User: How does this starting nanobody sit on its target, an anti-sigma factor antagonist from Leptospira?

Target: MILNEILISTEKIDNVQVLKLQGSINSFTEKKFRDVLTVAVRRGPVIMDLEDVHLISSTGVQALKEVSQASFSNKNKLVLVNISKAVVNVFKMAGLNGFFLIAPDEEAALKIASKR

Starting design: QVQLVESGGGMVQPGGSLRLSCAASGFTFNDSAMSWVRRAPGKGPEWVSVILSDGIRKSYADSVEGRFTISRDNAKNTLYLQMNSLKPEDTALYYCARHAFTGSRGGEYYWGQGTQVTVSS

Computed backbone of the complex, before any changes:
């Protein structure tokens, strides 16, 4: 608990950046999250794989909202996949079900995101 | 129960226009991302456009960008697709789709029976 970390690994499939996140998105990790994702959405389309993200705080939600808005400003789609039940519940309680672009899996996300 | 009822399809000449509507009920429309999806004869479903709940953030497939406009009226629980400069390759059954979180998986889609658009000389 003293250290909260987020690990972000990147791979590329065609023109799409696939970022796999591991850990929590909270007040301790949100700067790293913002810095990495803001650069990514400026460079091109992004799929954010949240399979290993099981906790998101209110500051984490705000950071994700801002990155999502930045993706639209840059005309580079940001598509969320593999959202854990805990994170889905946070989105539902915050009234954010329709705020993010989501897909049921990576294959569907690639079809959406690969359109420049 | 979720209901999506598409309308506004029909037969038009190339270069023509149509406006599709989708009447929604049985869920909180204002809290859902919505899409148009089409299925051409002999092909699988093709994503056409998405609009997020704020009605501002939108995205289009390359094949329709600049010609189609997605919009929503959250007060009337209605999704629209304005289709201009229609081409024969736009011929398809058009579905309104709701993006929903179901169970522990994100991104499940619900859709209606569709409305037919036919573009022919």
């Amino acid at each position: 608990m003293i250290l909260n970390e987020i690990l972000i690994s990147t791979e590329k499939i065609d023109n799409v950046q696939v970022l796999k996140l591991q850990g929590s998105i909270n007040s301790f990790t949100e700067k790293k999250f913002r810095d990495v994702l803001t650069v990514a959405v400026r460079r091109g389309p992004v799929i954010m794989d949240l399979e290993d993200v099981h906790l998101i705080s209110s500051t984490g939600v705000q950071a994700l909202k801002e990155v999502s808005q930045a993706s639209f400003s840059n005309k580079n789609k940001l598509v969320l996949v593999n959202i854990s039940k805990a994170v889905v519940n946070v989105f539902k309680m915050a009234g954010l079900n329709g705020f993010f672009l989501i897909a049921p899996d990576e294959e569907a996300a690639l079809k959406i995101a690969s359109k420049r | 129960q979720v209901q999506l009822v598409e309308s506004g399809g029909g037969m038009v000449q190339p270069g023509g226009s149509l406006r599709l509507s989708c009447a929604a009920s049985g869920f909180t429309f204002n809290d859902s991302a919505m899409s148009w999806v089409r299925r051409a004869p002999g092909k699988g479903p093709e994503w056409v456009s998405v609009i997020l709940s704020d009605g501002i953030r939108k995205s289009y497939a390359d094949s329709v960008e600049g010609r189609f406009t997605i919009s929503r009226d959250n007060a009337k629980n209605t999704l629209y697709l304005q289709m201009n400069s229609l081409k024969p390759e736009d011929t398809a059954l058009y579905y309104c789709a709701r993006h929903a979180f179901t169970g522990s998986r994100g991104g499940e889609y619900y859709w209606g029976q569709g409305t037919q658009v036919t573009v022919s000389s």

Expert: The structures and binding effects here all come from a computer model, with nothing measured. Residues are numbered sequentially along each chain.

In CDR1, binder D31 lies against target N97 and makes a backbone hydrogen bond with target G98. In CDR2, binder S53 also bonds to that glycine, while V50, L52 and R57 together cover target F72, F99 and L101. In CDR3, binder F101 meets target I83, V88, F91, N97 and I102. The binder's framework adds W47, beside target K77 and K115.

User: What does F to L at binder position 101 do?

Expert: Computed binding goes up sharply, making this mutant the best design so far. Leucine gives up the ring's contacts with target I83 and N97, keeps V88, F91 and I102, and adds a hydrogen bond from its backbone to target K92. The smaller hydrophobic side chain probably lets the loop settle more comfortably on this greasy patch.

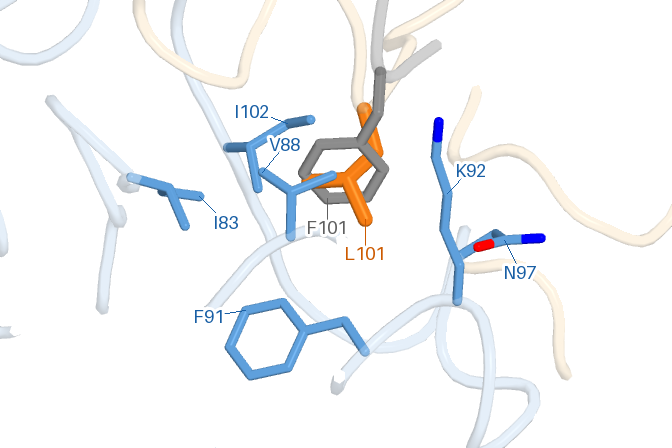
F to L at position 101 near target V88, F91 and K92, with the old side chain gray, the new one orange and target residues blue. These views use one predicted model apiece and draw its polar contacts as dashes; the text counts only contacts that most of the models share.

User: Keeping that leucine, what about H to L at position 99?

Expert: The mutant is predicted to bind far more weakly. In CDR3, histidine hydrogen-bonds to the backbone of target I102. Leucine touches target I102 and A103, but its side chain cannot make that bond, and binder Y109 loses its hold on both residues. This stretch of backbone seems to need a polar partner.

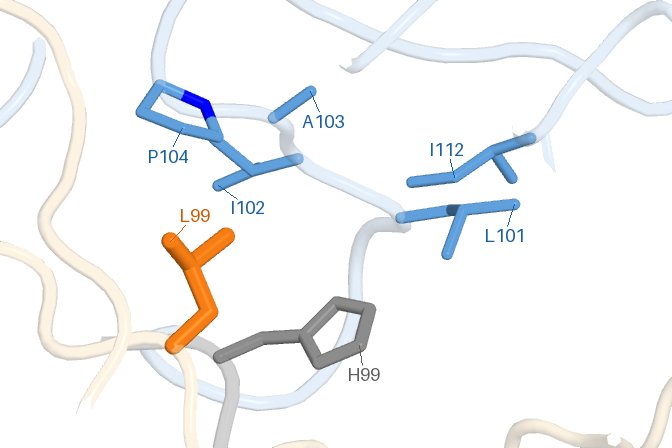
H to L at position 99, with target I102 and A103.

User: And R to N at position 105?

Expert: Computed binding is about level, so arginine stays. This CDR3 residue goes from a backbone hydrogen bond with target I83 to merely brushing target N82 and I83, suggesting that the bond is dispensable in this design.

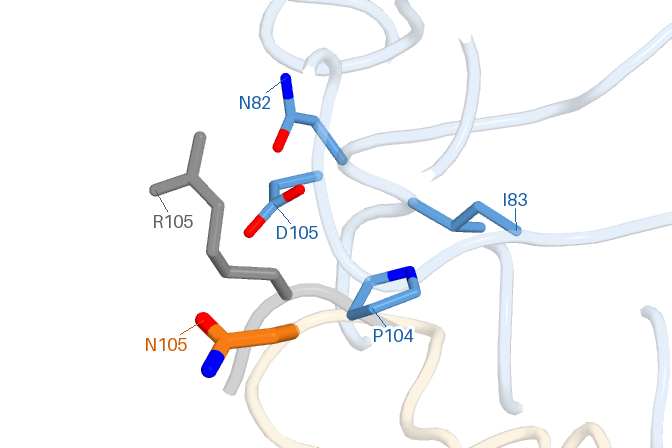
R to N at position 105, with target N82 and I83.

User: How does R to Q at position 57 fare?

Expert: It comes out far behind in the prediction. The CDR2 arginine lies against target F72 and F99 and bonds to the latter's backbone. Glutamine retains only target F72, which binder S59 now also touches. The shorter side chain probably cannot span both aromatic residues.

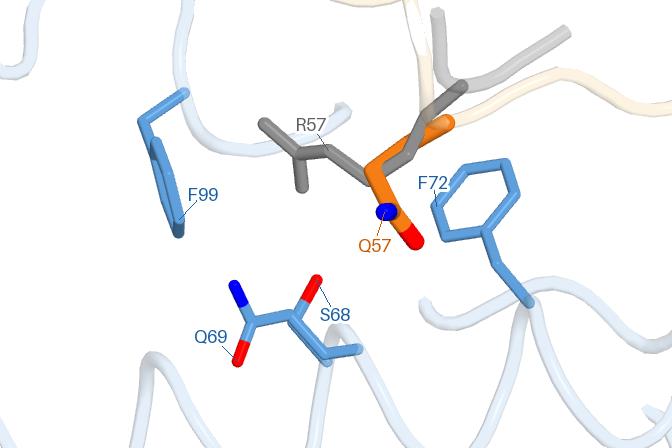
R to Q at position 57, with target F72 and F99.

User: What about D to N at position 31?

Expert: Computed binding goes down steeply. Asparagine preserves the CDR1 contacts with target N97 and G98 and adds a bond to the former's backbone, while binder L101 loses touch with target I102. Removing the negative charge may matter, but the local contacts do not explain the drop.

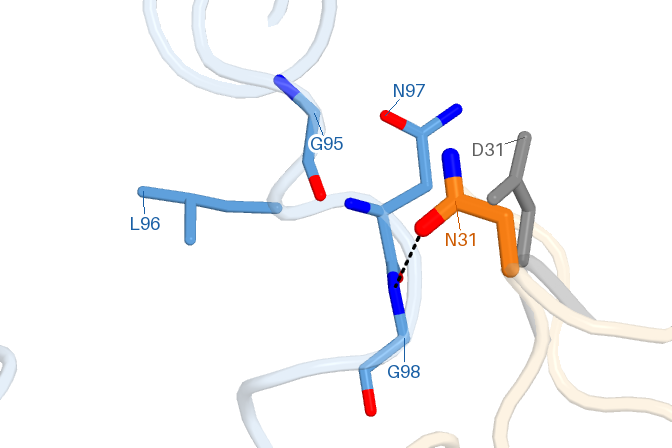
D to N at position 31, with target N97 and G98.

User: Suppose G to A at position 107 comes with Y to F at position 109?

Expert: This mutant is predicted to bind more tightly and becomes the best design so far. Where glycine only grazes target I102, A103 and P104, alanine's methyl group rests against them. Phenylalanine gives up tyrosine's bond to the target I102 backbone, but keeps target A103 and P104 and reaches helix residues A108 and I112. Binder G106 also gains a backbone bond with target I83. Fuller nonpolar packing by CDR3 may explain the gain, though neither mutation can be credited alone.

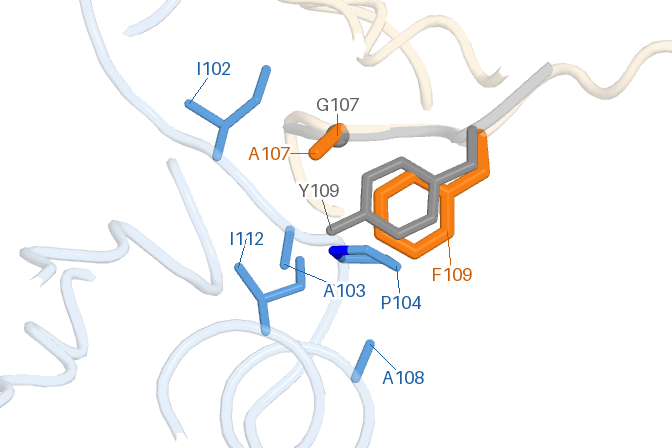
G to A at position 107 and Y to F at position 109, with target A103, P104 and I112.

User: With those carried forward, what about R to M at position 105 plus F to P at position 109?

Expert: Computed binding goes down heavily, and the mutant cannot be placed reliably on the target. Beforehand, binder R105 forms a salt bridge with target D105, and binder F109 covers the patch around target A108. Methionine lacks the charge, while proline removes the ring and constrains the backbone, so either could contribute.

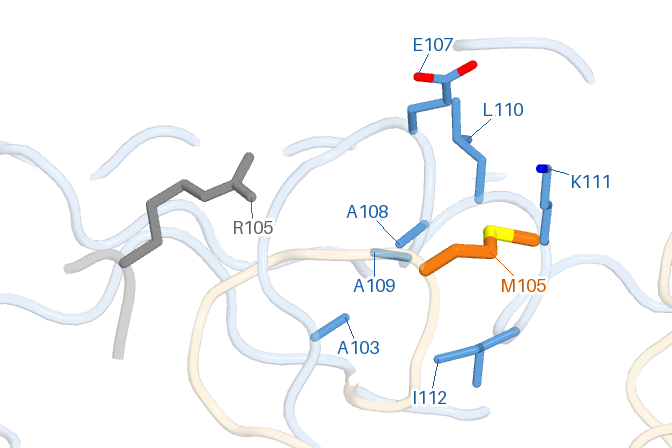
R to M at position 105, laid onto the earlier design's pose, with target A108, K111 and I112.

User: And L to G at position 52 with S to Y at position 53?

Expert: The pair falls far behind in the prediction, with no trustworthy bound structure. Glycine removes the CDR2 side chain that covers target F72 and L101. Tyrosine may also crowd target G98, where serine makes close hydrogen bonds.

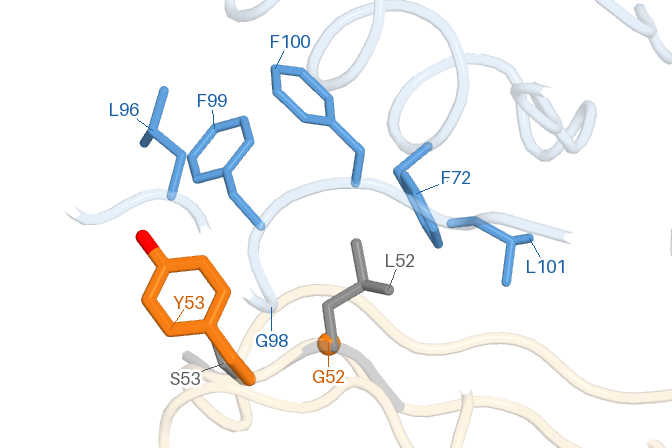
L to G at position 52 and S to Y at position 53, laid onto the earlier design's pose, with target F72, G98 and L101.

User: What of S to A at position 53 with K to V at position 58?

Expert: Predicted binding hardly moves, and neither is kept. Alanine loses serine's side-chain bond to target G98 but retains the backbone bond and packing, so the hydroxyl looks optional. Binder position 58 only skims target F72 either way.

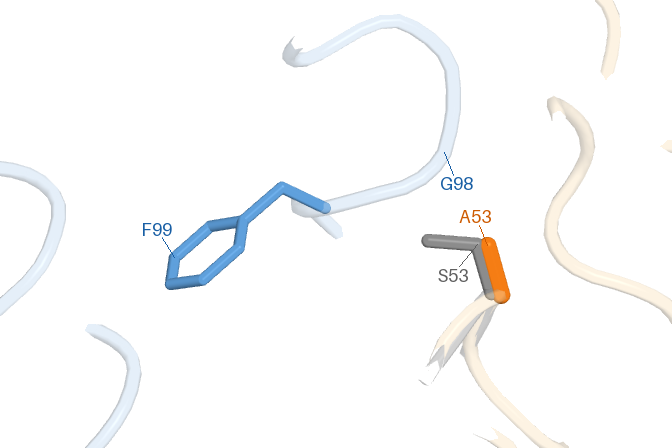
S to A at position 53, with target G98 and F99.

User: What does H to L at position 99 do now that the binder has A107 and F109?

Expert: It is again predicted to bind much more weakly, this time without a dependable placement. Histidine both touches target I102 and bonds to its backbone, and the added CDR3 packing apparently cannot make up for losing it.

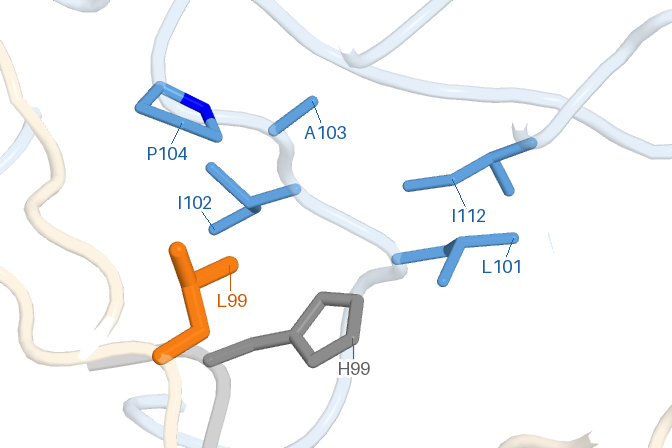
H to L at position 99, with target I102, A103 and P104.

User: How about A to I at position 107?

Expert: Computed binding goes down a long way. Isoleucine keeps alanine's contacts with target I102 and P104 but loses A103. Target I102 also loses its bond with binder H99 and its contact with binder L101. The branched side chain probably pushes neighbouring parts of CDR3 out of place.

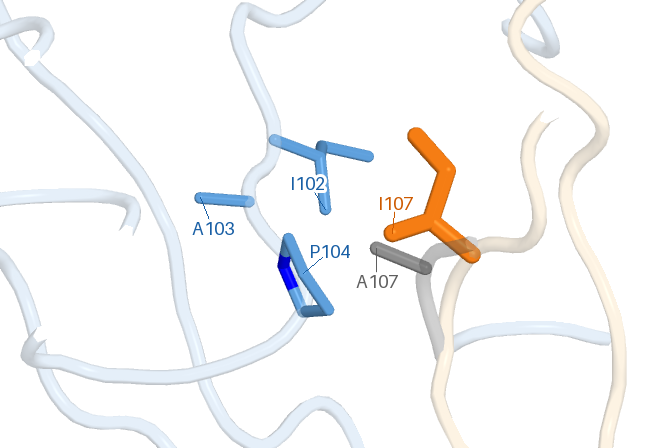
A to I at position 107, with target I102, A103 and P104.

User: And S to Y at position 32?

Expert: That mutant comes out far behind in the prediction. Either CDR1 residue makes only glancing contact with target G98, yet with tyrosine, binder L101 and R105 lose their backbone bonds to target K92 and I83 respectively. The large ring may disturb CDR3 indirectly.

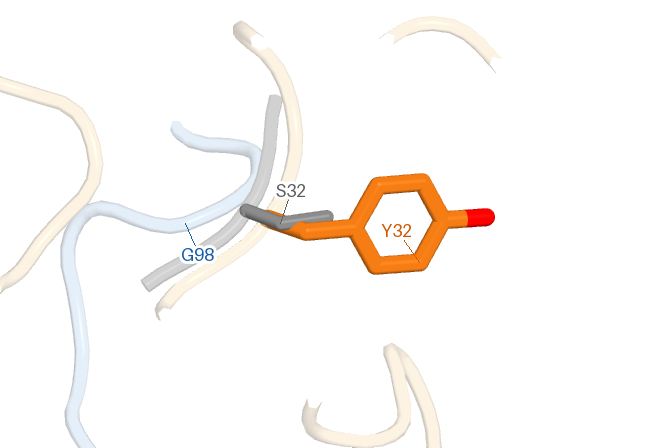
S to Y at position 32, with target G98.

User: What happens with K to W at position 58 and A to H at position 107?

Expert: Much weaker binding is predicted. Tryptophan, like lysine, scarcely reaches target F72. Histidine keeps alanine's contacts and adds a bond to the target I102 backbone, but binder L101 stops packing against target V88 and K92. Bulk at position 107 may shift the loop, though tryptophan could share responsibility.

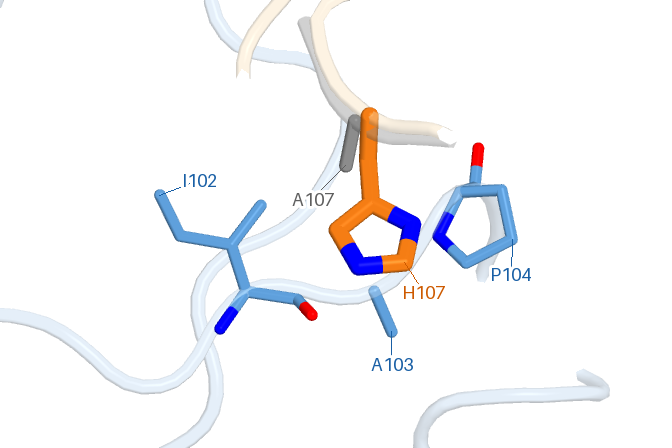
A to H at position 107, with target I102, A103 and P104.

User: And R to Y at position 57 with R to N at position 105?

Expert: Computed binding goes down sharply, leaving the bound arrangement uncertain. In the best design so far, binder R57 bonds to target S68 and the F99 backbone, while binder R105 pairs with target D105. Position 57 is the likelier cause, given the earlier single mutants, although those have a different CDR3.

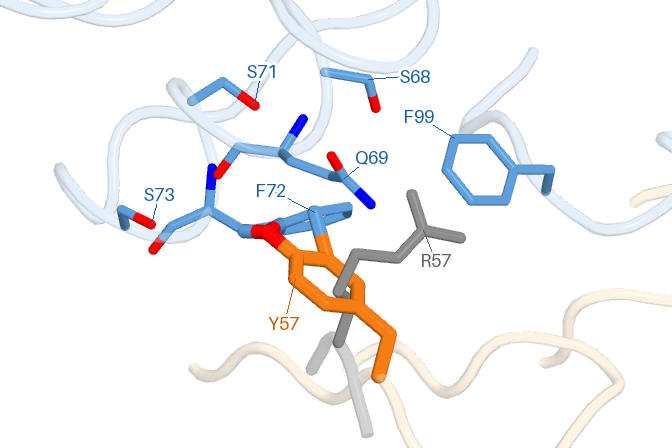
R to Y at position 57, with target S68, F72 and F99.

User: What does K to V at position 58 do alone?

Expert: The prediction is essentially unchanged, and lysine stays. Neither side chain does more than graze target F72, so this CDR2 position seems to contribute little directly.

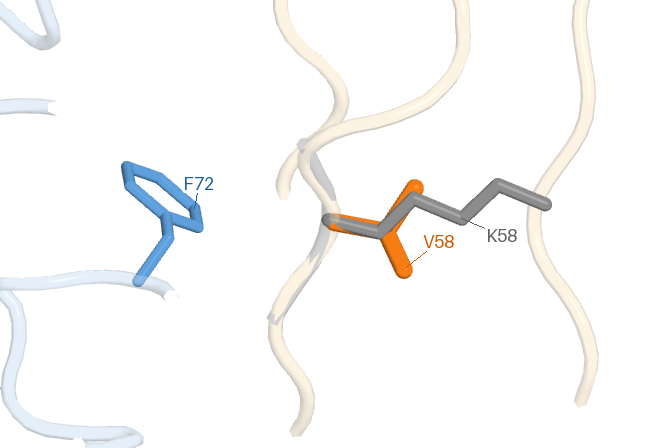
K to V at position 58, with target F72.

User: How about A to F at position 100?

Expert: The mutant is predicted to bind more weakly. Phenylalanine engages target I102 as little as alanine does, while binder L101 and R105 lose their backbone bonds to the target. The ring seems to unsettle CDR3 without adding useful packing.

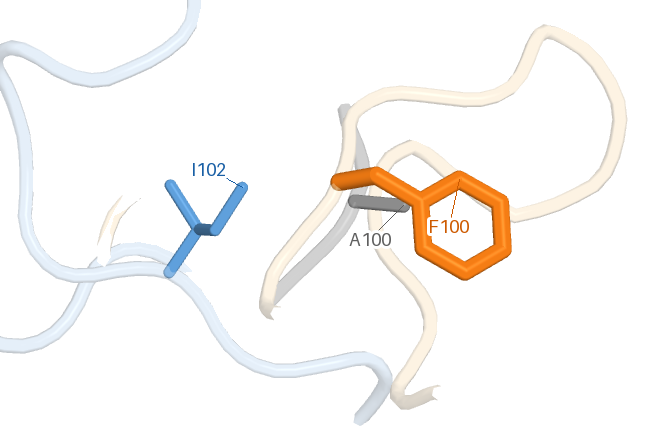
A to F at position 100, with target I102.

User: What about D to I at position 31 with F to W at position 109?

Expert: It comes out behind in the prediction. Isoleucine retains target N97 and G98, and tryptophan keeps phenylalanine's packing while bonding to the target I102 backbone. However, binder H99 loses its own bond there. That may be a poor exchange, but the two mutations' effects cannot be separated.

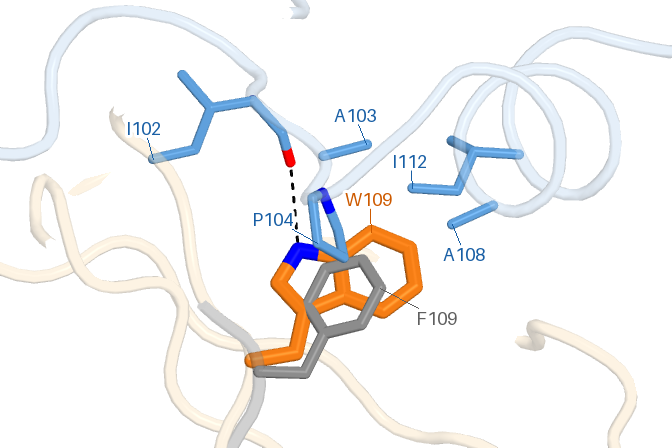
F to W at position 109, with target I102, A108 and I112.

User: And K to W at position 58 with H to Y at position 99?

Expert: Computed binding goes down greatly, and no reliable complex emerges. Tyrosine may be too long to reproduce histidine's bond to target I102. Binder K58 has little contact to lose, though an effect of tryptophan cannot be excluded.

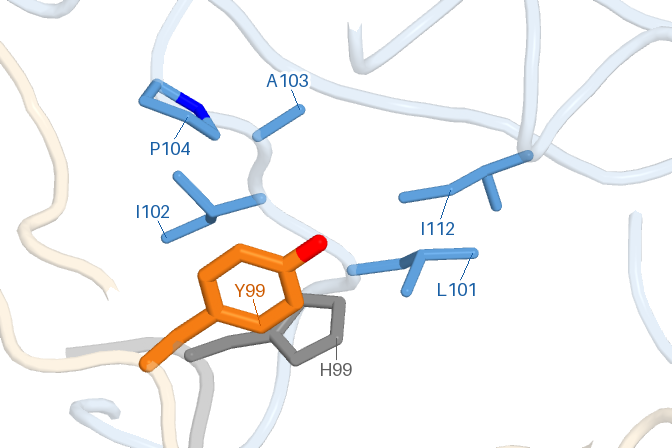
H to Y at position 99, with target I102 and A103.

User: What follows from L to E at position 101 with A to Y at position 107?

Expert: This mutant is predicted to bind far more weakly, and its position on the target is unclear. Glutamate would put a charge where leucine meets hydrophobic target V88, F91 and I102. Tyrosine would probably overfill alanine's space beside target A103 and P104.

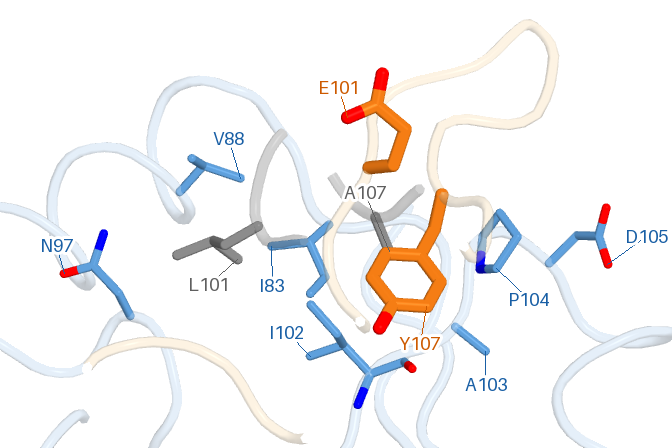
L to E at position 101 and A to Y at position 107, laid onto the earlier design's pose, with target V88, I102 and P104.

User: Which design ranks highest overall?

Expert: The one combining F to L at position 101, G to A at position 107 and Y to F at position 109. It is predicted to bind far more tightly than the start, with a confidently modelled interface.

Final design: QVQLVESGGGMVQPGGSLRLSCAASGFTFNDSAMSWVRRAPGKGPEWVSVILSDGIRKSYADSVEGRFTISRDNAKNTLYLQMNSLKPEDTALYYCARHALTGSRGAEFYWGQGTQVTVSS

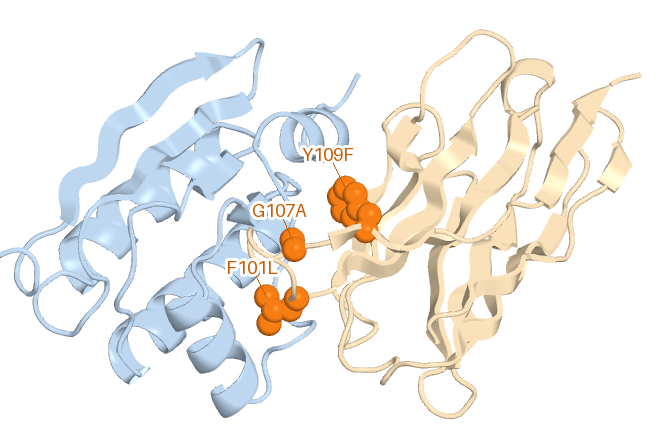
The whole final complex, with the target pale blue, the binder pale orange and side chains that differ from the start as orange spheres.

User: So what does this target want from a binder?

Expert: The predictions favor closely fitted nonpolar side chains in CDR3: leucine at position 101 against target V88, F91 and I102, and alanine at 107 together with phenylalanine at 109 around target A103 and P104. They also favor polar partners for the target's backbone, with binder H99 at target I102 and binder R57 at target F99. Binder D31 and a small residue at 53 hold target G98, while binder L52 covers target F72 and L101.

Binder position 58 tolerates valine, and 105 accepts asparagine in an earlier design. The predictions disfavor replacing binder D31, R57 or H99, adding bulk at 32, 100 or 107, and probably placing a charge at 101. An extra hydrogen bond is no assurance of tighter computed binding when contacts elsewhere are lost.